The target is an FkbM family methyltransferase from Streptomyces, shown here as a sequence that may be one domain of the protein.

Target sequence: MGATVPIAGGSMHFWCPPEWRGNAKMTYVWRDDYEVELAQLHRWVRPGDVVVDVGAHYGSYTLPLAQLVGAQGCVFAVEPAEHARAVLSRNIRMNHLRNVRLLPVAAGAESTRGNLHLHDDRSRASMQETWEQRTDVQQVEVVRLDDVVPSGHRISLIKMDIEGYEPQALRGATGILIRDRPIVIFELLSHHLGTAGSARAAWDLLVEHGYRMHRVTDEGALLPVESPEQRCGSSNNVVALHPDERHRIGTTAS

Starting binder, a 63-residue minibinder: MKYSRKKQKKFYKNFKEDAKTDPEVKKAYEKLKKQPDPIEILADAAMDSDSIEEFLEIIKKLK

Predicted structure:
């Protein structure tokens, strides 16, 4: 007995499973305000773009991204957790989306197999052990993003929310980073700064590839930040932009 | 929940809108709107809940 809520200004609908904690609760409660970056995607993504949603989960980013890229674009939705993919597939079908490629894999540094550690609330899953209690493990295929997105596609944006596996996923995407210089949005949590697979490693990798880091304020402004510890609002996301591609950021609705 | 008052107001607006079309939300909303700080109470109820059913029941039990 879940609930369907309007998102994307009412043009789409999102099915929220009845059991909530974390992401399911947040989408039920906040809709389009779930994360401030959702309201900014239209400035970063254009019709015809090809984008990647790493850790797509229930599709809170996949759905609005699919709408923005349109029928001539594509969203590669990467989600290894079986239960999350079931909800994501329902959301894709419910909105009649034909431009989403759902990949049942984890993004990592090398092609291999690995263990996905599932959380009690099933809204979170990680390739790494976390301080939160886990109840289940799912064996999954790990792939490099460079290997699953063909070279004929210019990638304009990558969204990552994979609970500390971002450095490994970025190492598997070095070809895309060099070739396409996509905008990269990734979550940076304080407890990921001091552990293996930390958000600092993801930050440092992007800086090494020439990226400059930004955060979105609660008012929607995109402000540069110089360190992972610097904040300018309640959002935990960092927006990495390559200076040569800064012209892709719109200033107003156009 | 560590949300600002501004975000709590947005949640309340969404909940009030849902009450127009969902009878169970409407029952909860009728209890909620009579409270001295319905905006904060709604946010706290969501914080204390692990399901939609539990959330609505907390609100329906308000005096």
């Amino acid at each position: 007995m879940g609930a369907t809520v309007p998102i994307a200004g009412g043009s789409m609908h999102f099915w929220c499973p009845p059991e909530w904690r974390g992401n399911a609760k947040m989408t039920y409660v906040w809709r389009d305000d779930y994360e401030v970056e959702l309201a900014q995607l239209h400035r970063w993504v254009r019709p015809g773009d090809v984008v990647v949603d790493v850790g797509a989960h229930y599709g809170s980013y996949t759905l609005p991204l699919a709408q923005l890229v349109g029928a001539q674009g594509c969203v590669f939705a990467v989600e290894p957790a079986e239960h999350a993919r079931a909800v994501l597939s329902r959301n894709i079908r419910m909105n009649h989306l034909r431009n989403v490629r759902l990949l049942p894999v984890a993004a990592g540094a090398e092609s291999t197999r690995g263990n996905l550690h599932l959380h009690d609330d099933r809204s979170r899953a990680s390739m790494q052990e976390t301080w939160e209690q886990r109840t289940d493990v799912q064996q999954v295929e790990v792939v490099r993003l460079d290997d699953v997105v063909p070279s004929g596609h210019r990638i304009s944006l990558i969204k990552m929310d994979i609970e500390g596996y971002e450095p490994q996923a970025l190492r598997g995407a070095t070809g895309i980073l060099i070739r396409d210089r996509p905008i990269v949005i990734f979550e940076l949590l304080s407890h990921h700064l001091g552990t293996a697979g930390s958000a600092r490693a993801a930050w440092d990798l992007l800086v090494e590839h020439g990226y400059r880091m930004h955060r979105v304020t609660d008012e929607g402004a995109l402000l540069p930040v110089e360190s992972p510890e610097q904040r300018c609002g309640s959002s935990n996301n960092v927006v990495a932009l390559h200076p040569d591609e800064r012209h892709r950021i719109g200033t107003t609705a156009s | 929940m560590k949300y600002s008052r501004k975000k709590q107001k947005k949640f309340y607006k969404n909940f009030k809108e849902d009450a127009k079309t969902d009878p169970e939300v409407k029952k909860a909303y009728e209890k909620l709107k009579k409270q001295p700080d319905p905006i904060e109470i709604l946010a706290d109820a969501a914080m204390d809940s692990d399901s939609i059913e539990e959330f609505l029941e907390i609100i329906k039990k308000l005096k």

Structures and outcomes alike are computed here, not measured, so every effect on binding below is a model's prediction and not an experimental finding.

The first trial takes the starting design as the incumbent and makes one substitution, Phe55Val. Phe55 sits on the binder's helix 4, where its ring lies against two aromatic residues of the target, Trp20 and Tyr28. Valine is also hydrophobic, but smaller and without a ring. Relative to the incumbent, Phe55Val is predicted to make the binder a poorer binder of the target, and the incumbent stays. The model cannot place Val55 with confidence against the target. A likely reason is that valine is too small to cover the two aromatic residues as phenylalanine does.

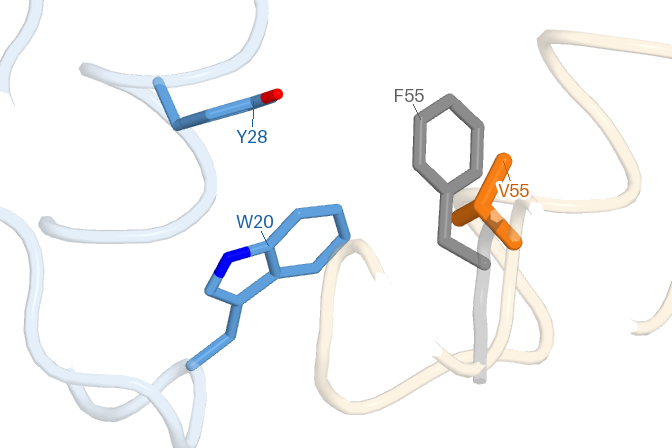
Phe55Val on the binder, with the old side chain in gray, the new one in orange, and target residues Trp20 and Tyr28 in blue. These views use one predicted model apiece and draw its polar contacts as dashes; the description keeps to bonds found in a majority of the models.

The second trial turns to the loop just before helix 4, with Ser51Tyr. Ser51 makes only light contact with the target's Pro18 and Trp20, and tyrosine would put a large aromatic side chain in its place. Basically, Ser51Tyr is predicted to push binding downward, so the starting design remains the incumbent. The new tyrosine has no reliable position in the model. Its bulk may simply not fit where a small serine did, though the lack of a clear pose leaves that open.

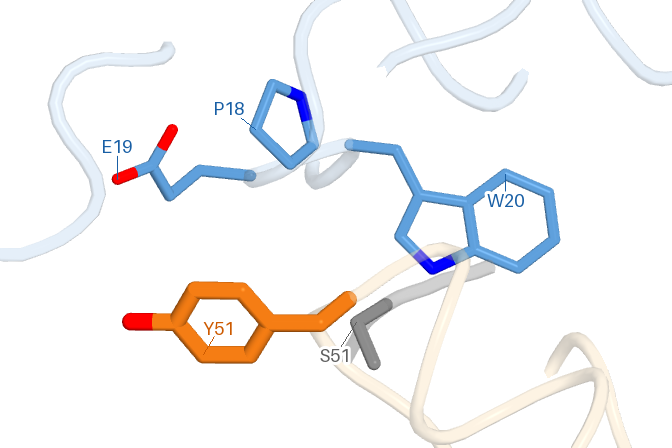
Ser51Tyr on the binder, beside target residues Pro18, Glu19 and Trp20.

The third trial combines three substitutions: Pro36Gly, Met47Ile and Glu57Asn. In the incumbent, Pro36 (in a loop) and Glu57 (on helix 4) have no steady contact with the target, while Met47, on helix 3, only grazes the target's Lys25. Computed Pro36Gly, Met47Ile and Glu57Asn vs. the incumbent; predicted outcome flat for binding. The set is not carried forward. Gly36 and Asn57 still touch nothing steadily, and Ile47 grazes Lys25 much as methionine did. Elsewhere, Met1 loses its contact with the target's Met26, and Ser49 its packing on Trp20. The small overall effect is plausible for positions that contribute so little contact.

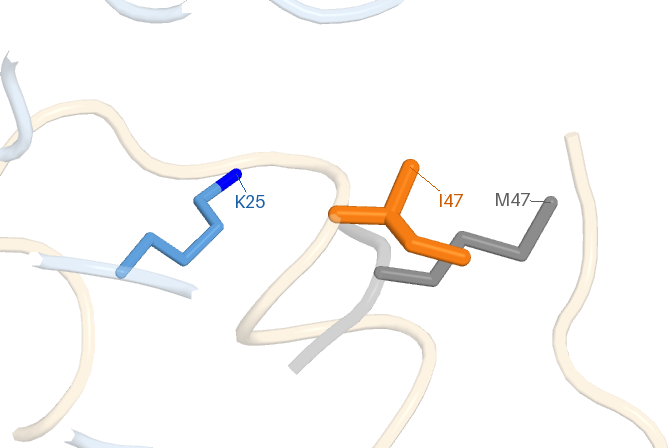
Met47Ile on the binder, beside target residue Lys25.

The fourth trial returns to helix 4 with Phe55Asp. The residue being replaced is again the phenylalanine that packs on the target's Trp20 and Tyr28, and this time the newcomer is small and negatively charged. What Phe55Asp does, basically, is reduce binding by a large margin, according to the prediction, and the incumbent is kept. Asp55 has no dependable placement. A charged side chain is a poor substitute for a ring between aromatic neighbors, which probably explains why aspartate is predicted to fare even worse than valine here.

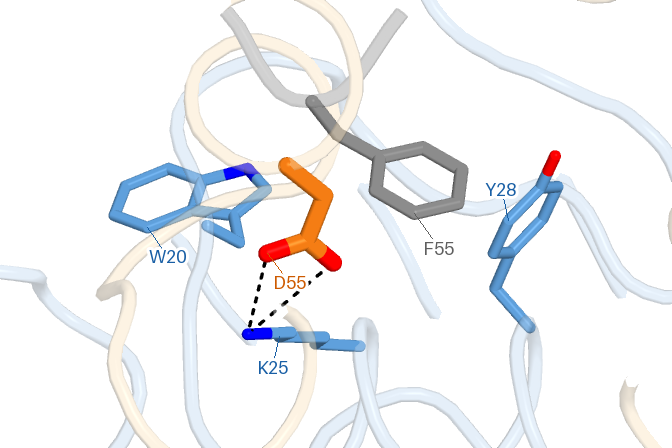
Phe55Asp on the binder, beside target residues Trp20, Lys25 and Tyr28.

The fifth trial moves to helix 1 with Phe11Ala. Phe11 packs on the target's Val29 and Trp30, so the substitution trades a large aromatic side chain for a single methyl group. Relative to the incumbent, Phe11Ala is predicted to make the binder a far better binder of the target, and it becomes the new incumbent. Ala11 still packs on Trp30 but gives up Val29. Nearby, the binder's Lys7 gains two hydrogen bonds, one from its backbone to Trp30 and one from its side chain to the backbone of the target's Tyr34; Met1 loses its contact with Met26. Perhaps the smaller residue lets helix 1 settle closer, so that Lys7 can make these bonds.

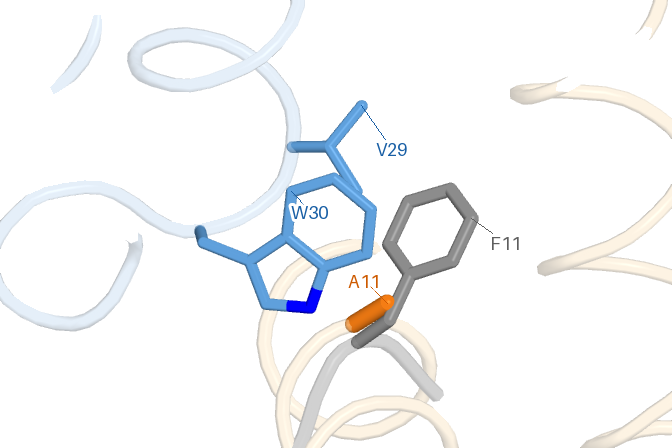
Phe11Ala on the binder, beside target residues Val29 and Trp30.

The sixth trial, built on the Ala11 design, makes three substitutions: Ala43Phe, Asp50Glu and Ile52His. Ala43, on helix 3, has no steady target contact. Asp50, in the loop before helix 4, shares a backbone-to-backbone hydrogen bond with the target's Trp20. Ile52, on helix 4, packs on Gly2, Ala3, Trp20 and Tyr28 and shares a backbone hydrogen bond with Pro18. Basically, the three together are predicted to push binding sharply downward, and the incumbent stays. Several contacts are in fact gained: Phe43 packs on Trp30, Glu50 forms a salt bridge with Arg21, and Met47 reaches Met26. His52, however, keeps only Ala3 and Tyr28, adding a hydrogen bond to the latter, and the bond to Pro18 is gone. Replacing a greasy side chain with a polar one in this pocket may be costly, but the trial cannot separate the three.

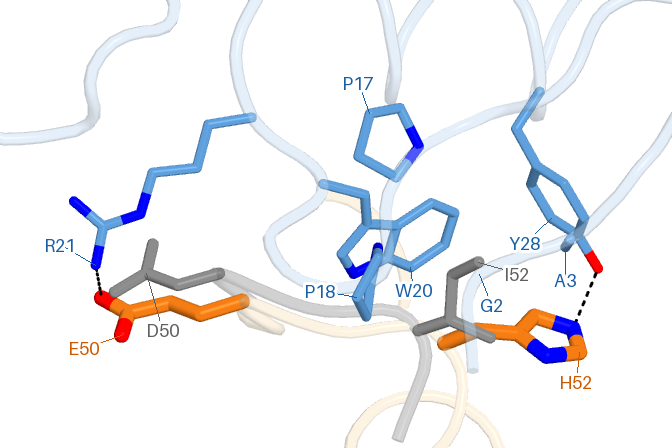
Ile52His and Asp50Glu on the binder, beside target residues Gly2, Ala3, Pro17, Pro18, Trp20, Arg21 and Tyr28.

The seventh trial combines Asn14Asp, Asp50Gln and Phe55Ser. Asn14, on helix 1, packs on the target's Arg31, and its side chain hydrogen-bonds to the backbone of Val29. Asp50 holds its backbone bond with Trp20, and Phe55 covers Trp20 and Tyr28. Computed Asn14Asp, Asp50Gln and Phe55Ser vs. the incumbent; predicted outcome strongly negative for binding. The incumbent is unchanged. None of the three new residues can be positioned with confidence. The loss of the phenylalanine ring is a reasonable suspect, given the earlier trials at 55, but the shares of the other two are unknown.

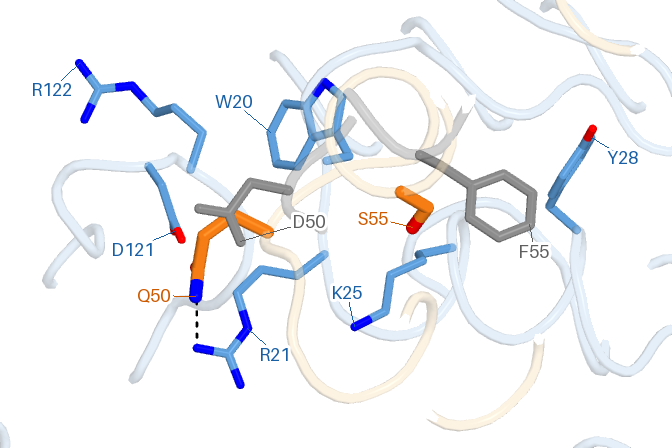
Asp50Gln and Phe55Ser on the binder, beside target residues Trp20, Arg21, Lys25, Tyr28, Asp121 and Arg122.

The eighth trial tries a modest change at the loop serine, Ser51Thr. In the incumbent, Ser51 lightly touches the target's Pro18, Glu19 and Trp20. Threonine keeps the hydroxyl and adds one methyl group. What Ser51Thr does, basically, is reduce binding, in the model's estimate, and serine is retained. Thr51 now packs more firmly on Glu19 but no longer touches Pro18 or Trp20. That shift in contacts does not by itself explain the result.

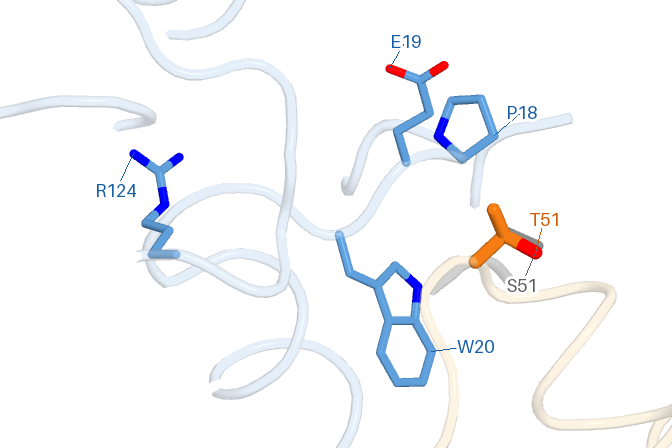
Ser51Thr on the binder, beside target residues Pro18, Glu19, Trp20 and Arg124.

The ninth trial makes three substitutions: Ala11Phe, Asn14Tyr and Ser51Thr. Ala11 packs on the target's Trp30; Asn14 packs on Arg31 and bonds to the backbone of Val29; Ser51 has its light contacts with Pro18, Glu19 and Trp20. Relative to the incumbent, the combination is predicted to make the binder a far poorer binder of the target, and it is set aside. Phe11 packs on Tyr28 and Val29 instead of Trp30, and both Lys7 hydrogen bonds disappear. Tyr14, for its part, packs on Trp30 and Arg31 and hydrogen-bonds to Asp33, while Thr51 only brushes Pro18 and Trp20. Elsewhere, Ala46 gains packing on Trp20 and Asp50 a salt bridge with Arg21. The return of a bulky residue at 11 may well contribute, though the trial does not isolate it.

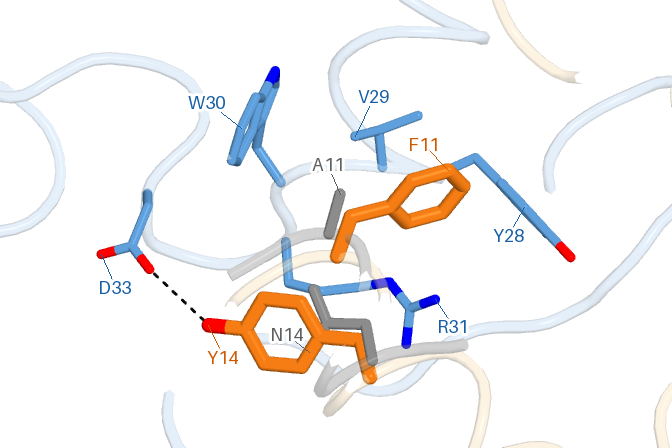
Asn14Tyr and Ala11Phe on the binder, beside target residues Tyr28, Val29, Trp30, Arg31 and Asp33.

The tenth trial is Ser51Asp, which puts a negative charge where serine lightly touches Pro18, Glu19 and Trp20. Basically, Ser51Asp is predicted to push binding downward, and the incumbent holds. Asp51 keeps the same three faint contacts, so contact alone does not account for the loss. One possible factor is repulsion between aspartate and the target's own acidic Glu19.

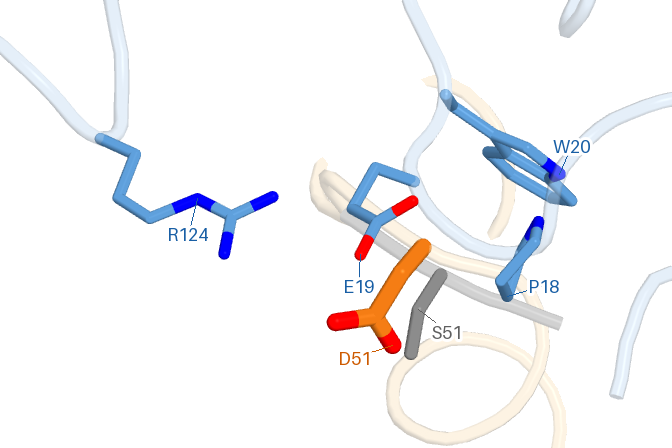
Ser51Asp on the binder, beside target residues Pro18, Glu19, Trp20 and Arg124.

The eleventh trial combines Asn14Tyr, Thr21Lys and Ala43Val. Asn14 again gives up its packing on Arg31 and its bond to the backbone of Val29. Thr21, on helix 1, and Ala43, on helix 3, have no steady target contact. Computed Asn14Tyr, Thr21Lys and Ala43Val vs. the incumbent; predicted outcome positive for binding. All three are carried forward in the new incumbent. Tyr14 packs on Trp30 and Arg31 and hydrogen-bonds to Asp33, Val43 packs on Trp30, and Lys21 still touches nothing steadily. Ala46 also gains Trp20, and Met47 gains Lys25 and Met26. Extra hydrophobic and aromatic cover around Trp30 is a plausible cause, but the gain belongs to the set.

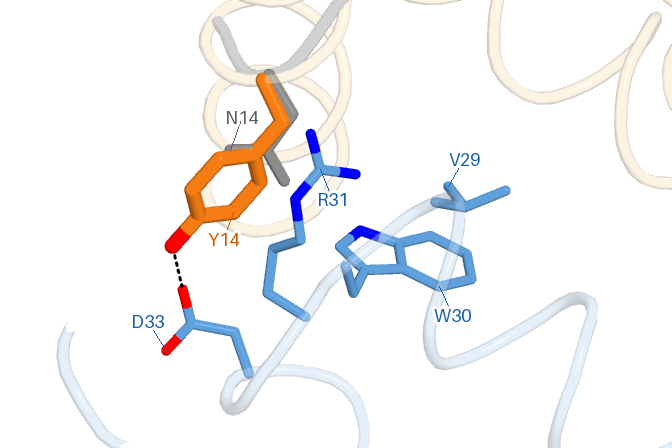
Asn14Tyr on the binder, beside target residues Val29, Trp30, Arg31 and Asp33.

The twelfth trial makes Ala11Val, Tyr14Phe and Phe55Trp. Ala11 packs on Trp30; Tyr14 packs on Trp30 and Arg31 and bonds to Asp33; Phe55 packs on Trp20 and Tyr28. What the three do together, basically, is reduce binding greatly, by the model's reckoning, so the incumbent stays. Val11 packs on Val29 as well as Trp30, and Trp55 keeps both of its aromatic partners. Phe14, lacking the hydroxyl, loses Asp33 and also Trp30, keeping only Arg31. Lys7 loses its two hydrogen bonds and its packing on Tyr34, gaining only Asp33, while Tyr3 picks up Met26 and a side-chain bond to the backbone of Tyr34. The lost bonds may matter, but no one substitution can be blamed.

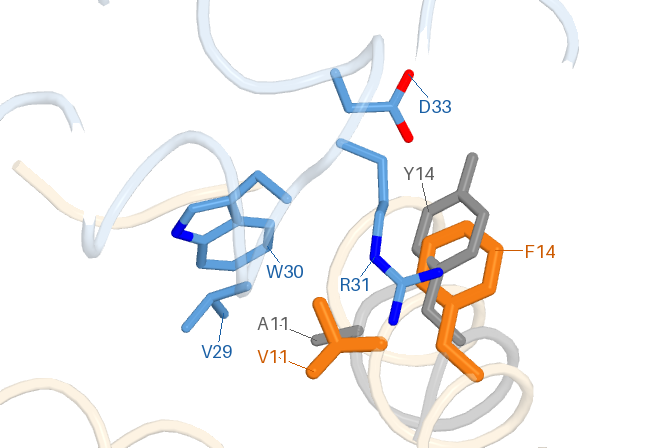
Tyr14Phe and Ala11Val on the binder, beside target residues Val29, Trp30, Arg31 and Asp33.

The thirteenth trial is Lys10His, on helix 1. Lys10 packs on the target's Asp33 and forms a salt bridge with it. Relative to the incumbent, Lys10His is predicted to make the binder a poorer binder of the target, and lysine is kept. His10 still packs on Asp33 and hydrogen-bonds to it, so the contacts do not explain the drop.

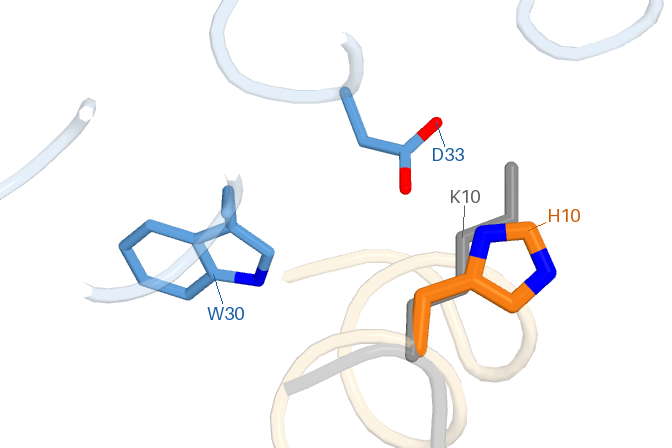
Lys10His on the binder, beside target residues Trp30 and Asp33.

The fourteenth trial, Lys10Gln, replaces the same lysine with a neutral polar residue, which cannot form the salt bridge to Asp33. Basically, Lys10Gln is predicted to push binding nowhere, and the incumbent is retained. Gln10 still packs on Asp33. Lys7 swaps its packing on Tyr34 for a side-chain bond to the backbone of Asp33, which may help offset the lost charge pair.

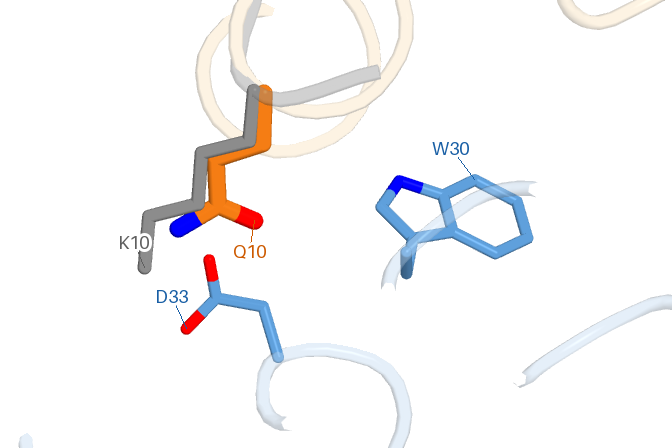
Lys10Gln on the binder, beside target residues Trp30 and Asp33.

The fifteenth trial, Lys10Ser, shortens the side chain further, again removing the positive charge that pairs with Asp33. Computed Lys10Ser vs. the incumbent; predicted outcome flat for binding. The incumbent is unchanged. Ser10 packs on Asp33 and hydrogen-bonds to it, and the binder's Lys6 gains a side-chain bond to the backbone of the target's Asp218. These polar contacts may make up for the missing salt bridge.

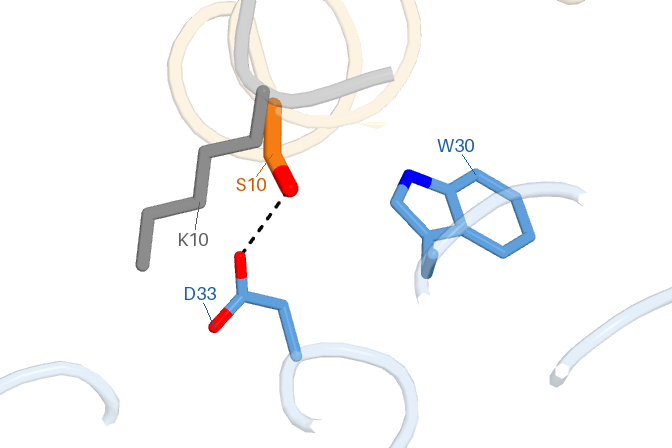
Lys10Ser on the binder, beside target residues Trp30 and Asp33.

The sixteenth trial combines Ala46Ile, Met47Arg and Ile52Leu. Ala46, on helix 3, packs on Trp20 and makes a backbone hydrogen bond to Lys25. Met47 makes a backbone bond to Lys25 too, and packs on Lys25, Met26 and Trp30. Ile52 packs on Gly2, Ala3, Trp20 and Tyr28, with its backbone bond to Pro18. What this set does, basically, is reduce binding, as predicted, and it is not adopted. Ile46 keeps its backbone bond but trades Trp20 for Val29, Arg47 barely reaches Lys25, and Leu52 loses Gly2 and Ala3. Val43 also loses Trp30. The thinner hydrophobic contact is a likely cause, shared among the three in unknown proportion.

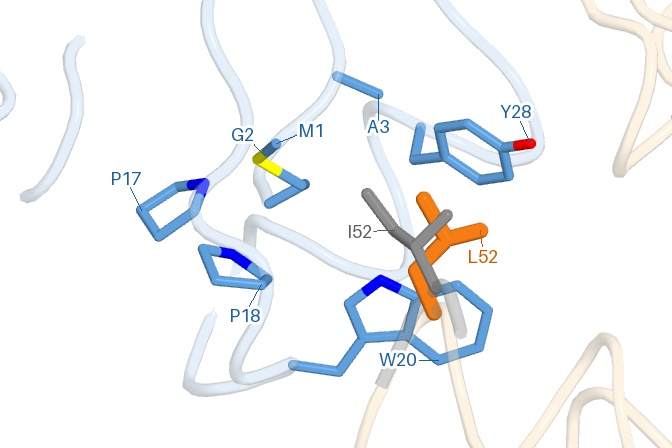
Ile52Leu on the binder, beside target residues Met1, Gly2, Ala3, Pro17, Pro18, Trp20 and Tyr28.

The best design overall is therefore the one from the eleventh trial, carrying Phe11Ala, Asn14Tyr, Thr21Lys and Ala43Val, and it is predicted to bind far better than the start.

Final binder: MKYSRKKQKKAYKYFKEDAKKDPEVKKAYEKLKKQPDPIEILVDAAMDSDSIEEFLEIIKKLK

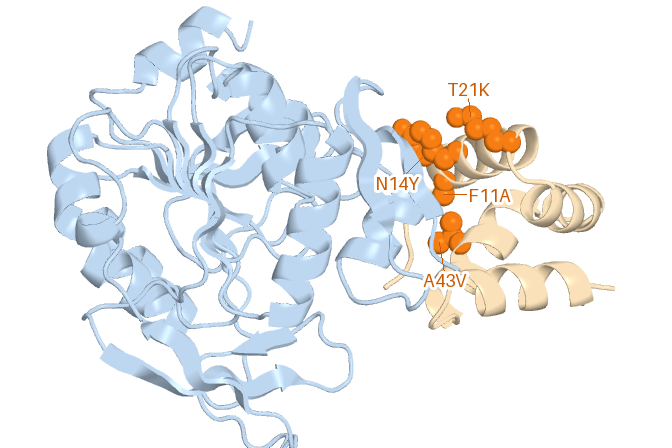
The whole final complex, with the target in pale blue, the binder in pale orange, and the side chains that differ from the start as orange spheres.

What this target wants, as far as the predictions go, is a binder that covers its exposed aromatic residues, Trp20, Tyr28 and Trp30, and adds polar contacts at the edge. On helix 4, position 55 favors phenylalanine: valine is predicted to be worse and aspartate much worse, while serine and tryptophan appear only in losing combinations. Position 52 seems to suit isoleucine, since histidine and leucine both come with losses, though never alone. On helix 1, position 11 favors alanine. Phenylalanine is far worse in the direct comparison, and larger residues put back there later fall within losing sets. Tyrosine at 14 combines packing on Trp30 and Arg31 with a bond to Asp33, but it has been in both a winning and a losing set, so its own worth is unproven.

On helix 3, valine at 43, alanine at 46 and methionine at 47 give the best design its hydrophobic contact with Trp20, Met26 and Trp30, again without single tests. At position 10, facing Asp33, lysine can give way to glutamine or serine at no predicted cost, but not to histidine; a salt bridge in the model is no guarantee of a gain. The loop serine at 51 is best left alone, since tyrosine, threonine and aspartate are each predicted to be worse. The predictions advise against placing charge or small polar groups against the aromatic residues, bulk at position 11, and judging a substitution by its number of new contacts alone.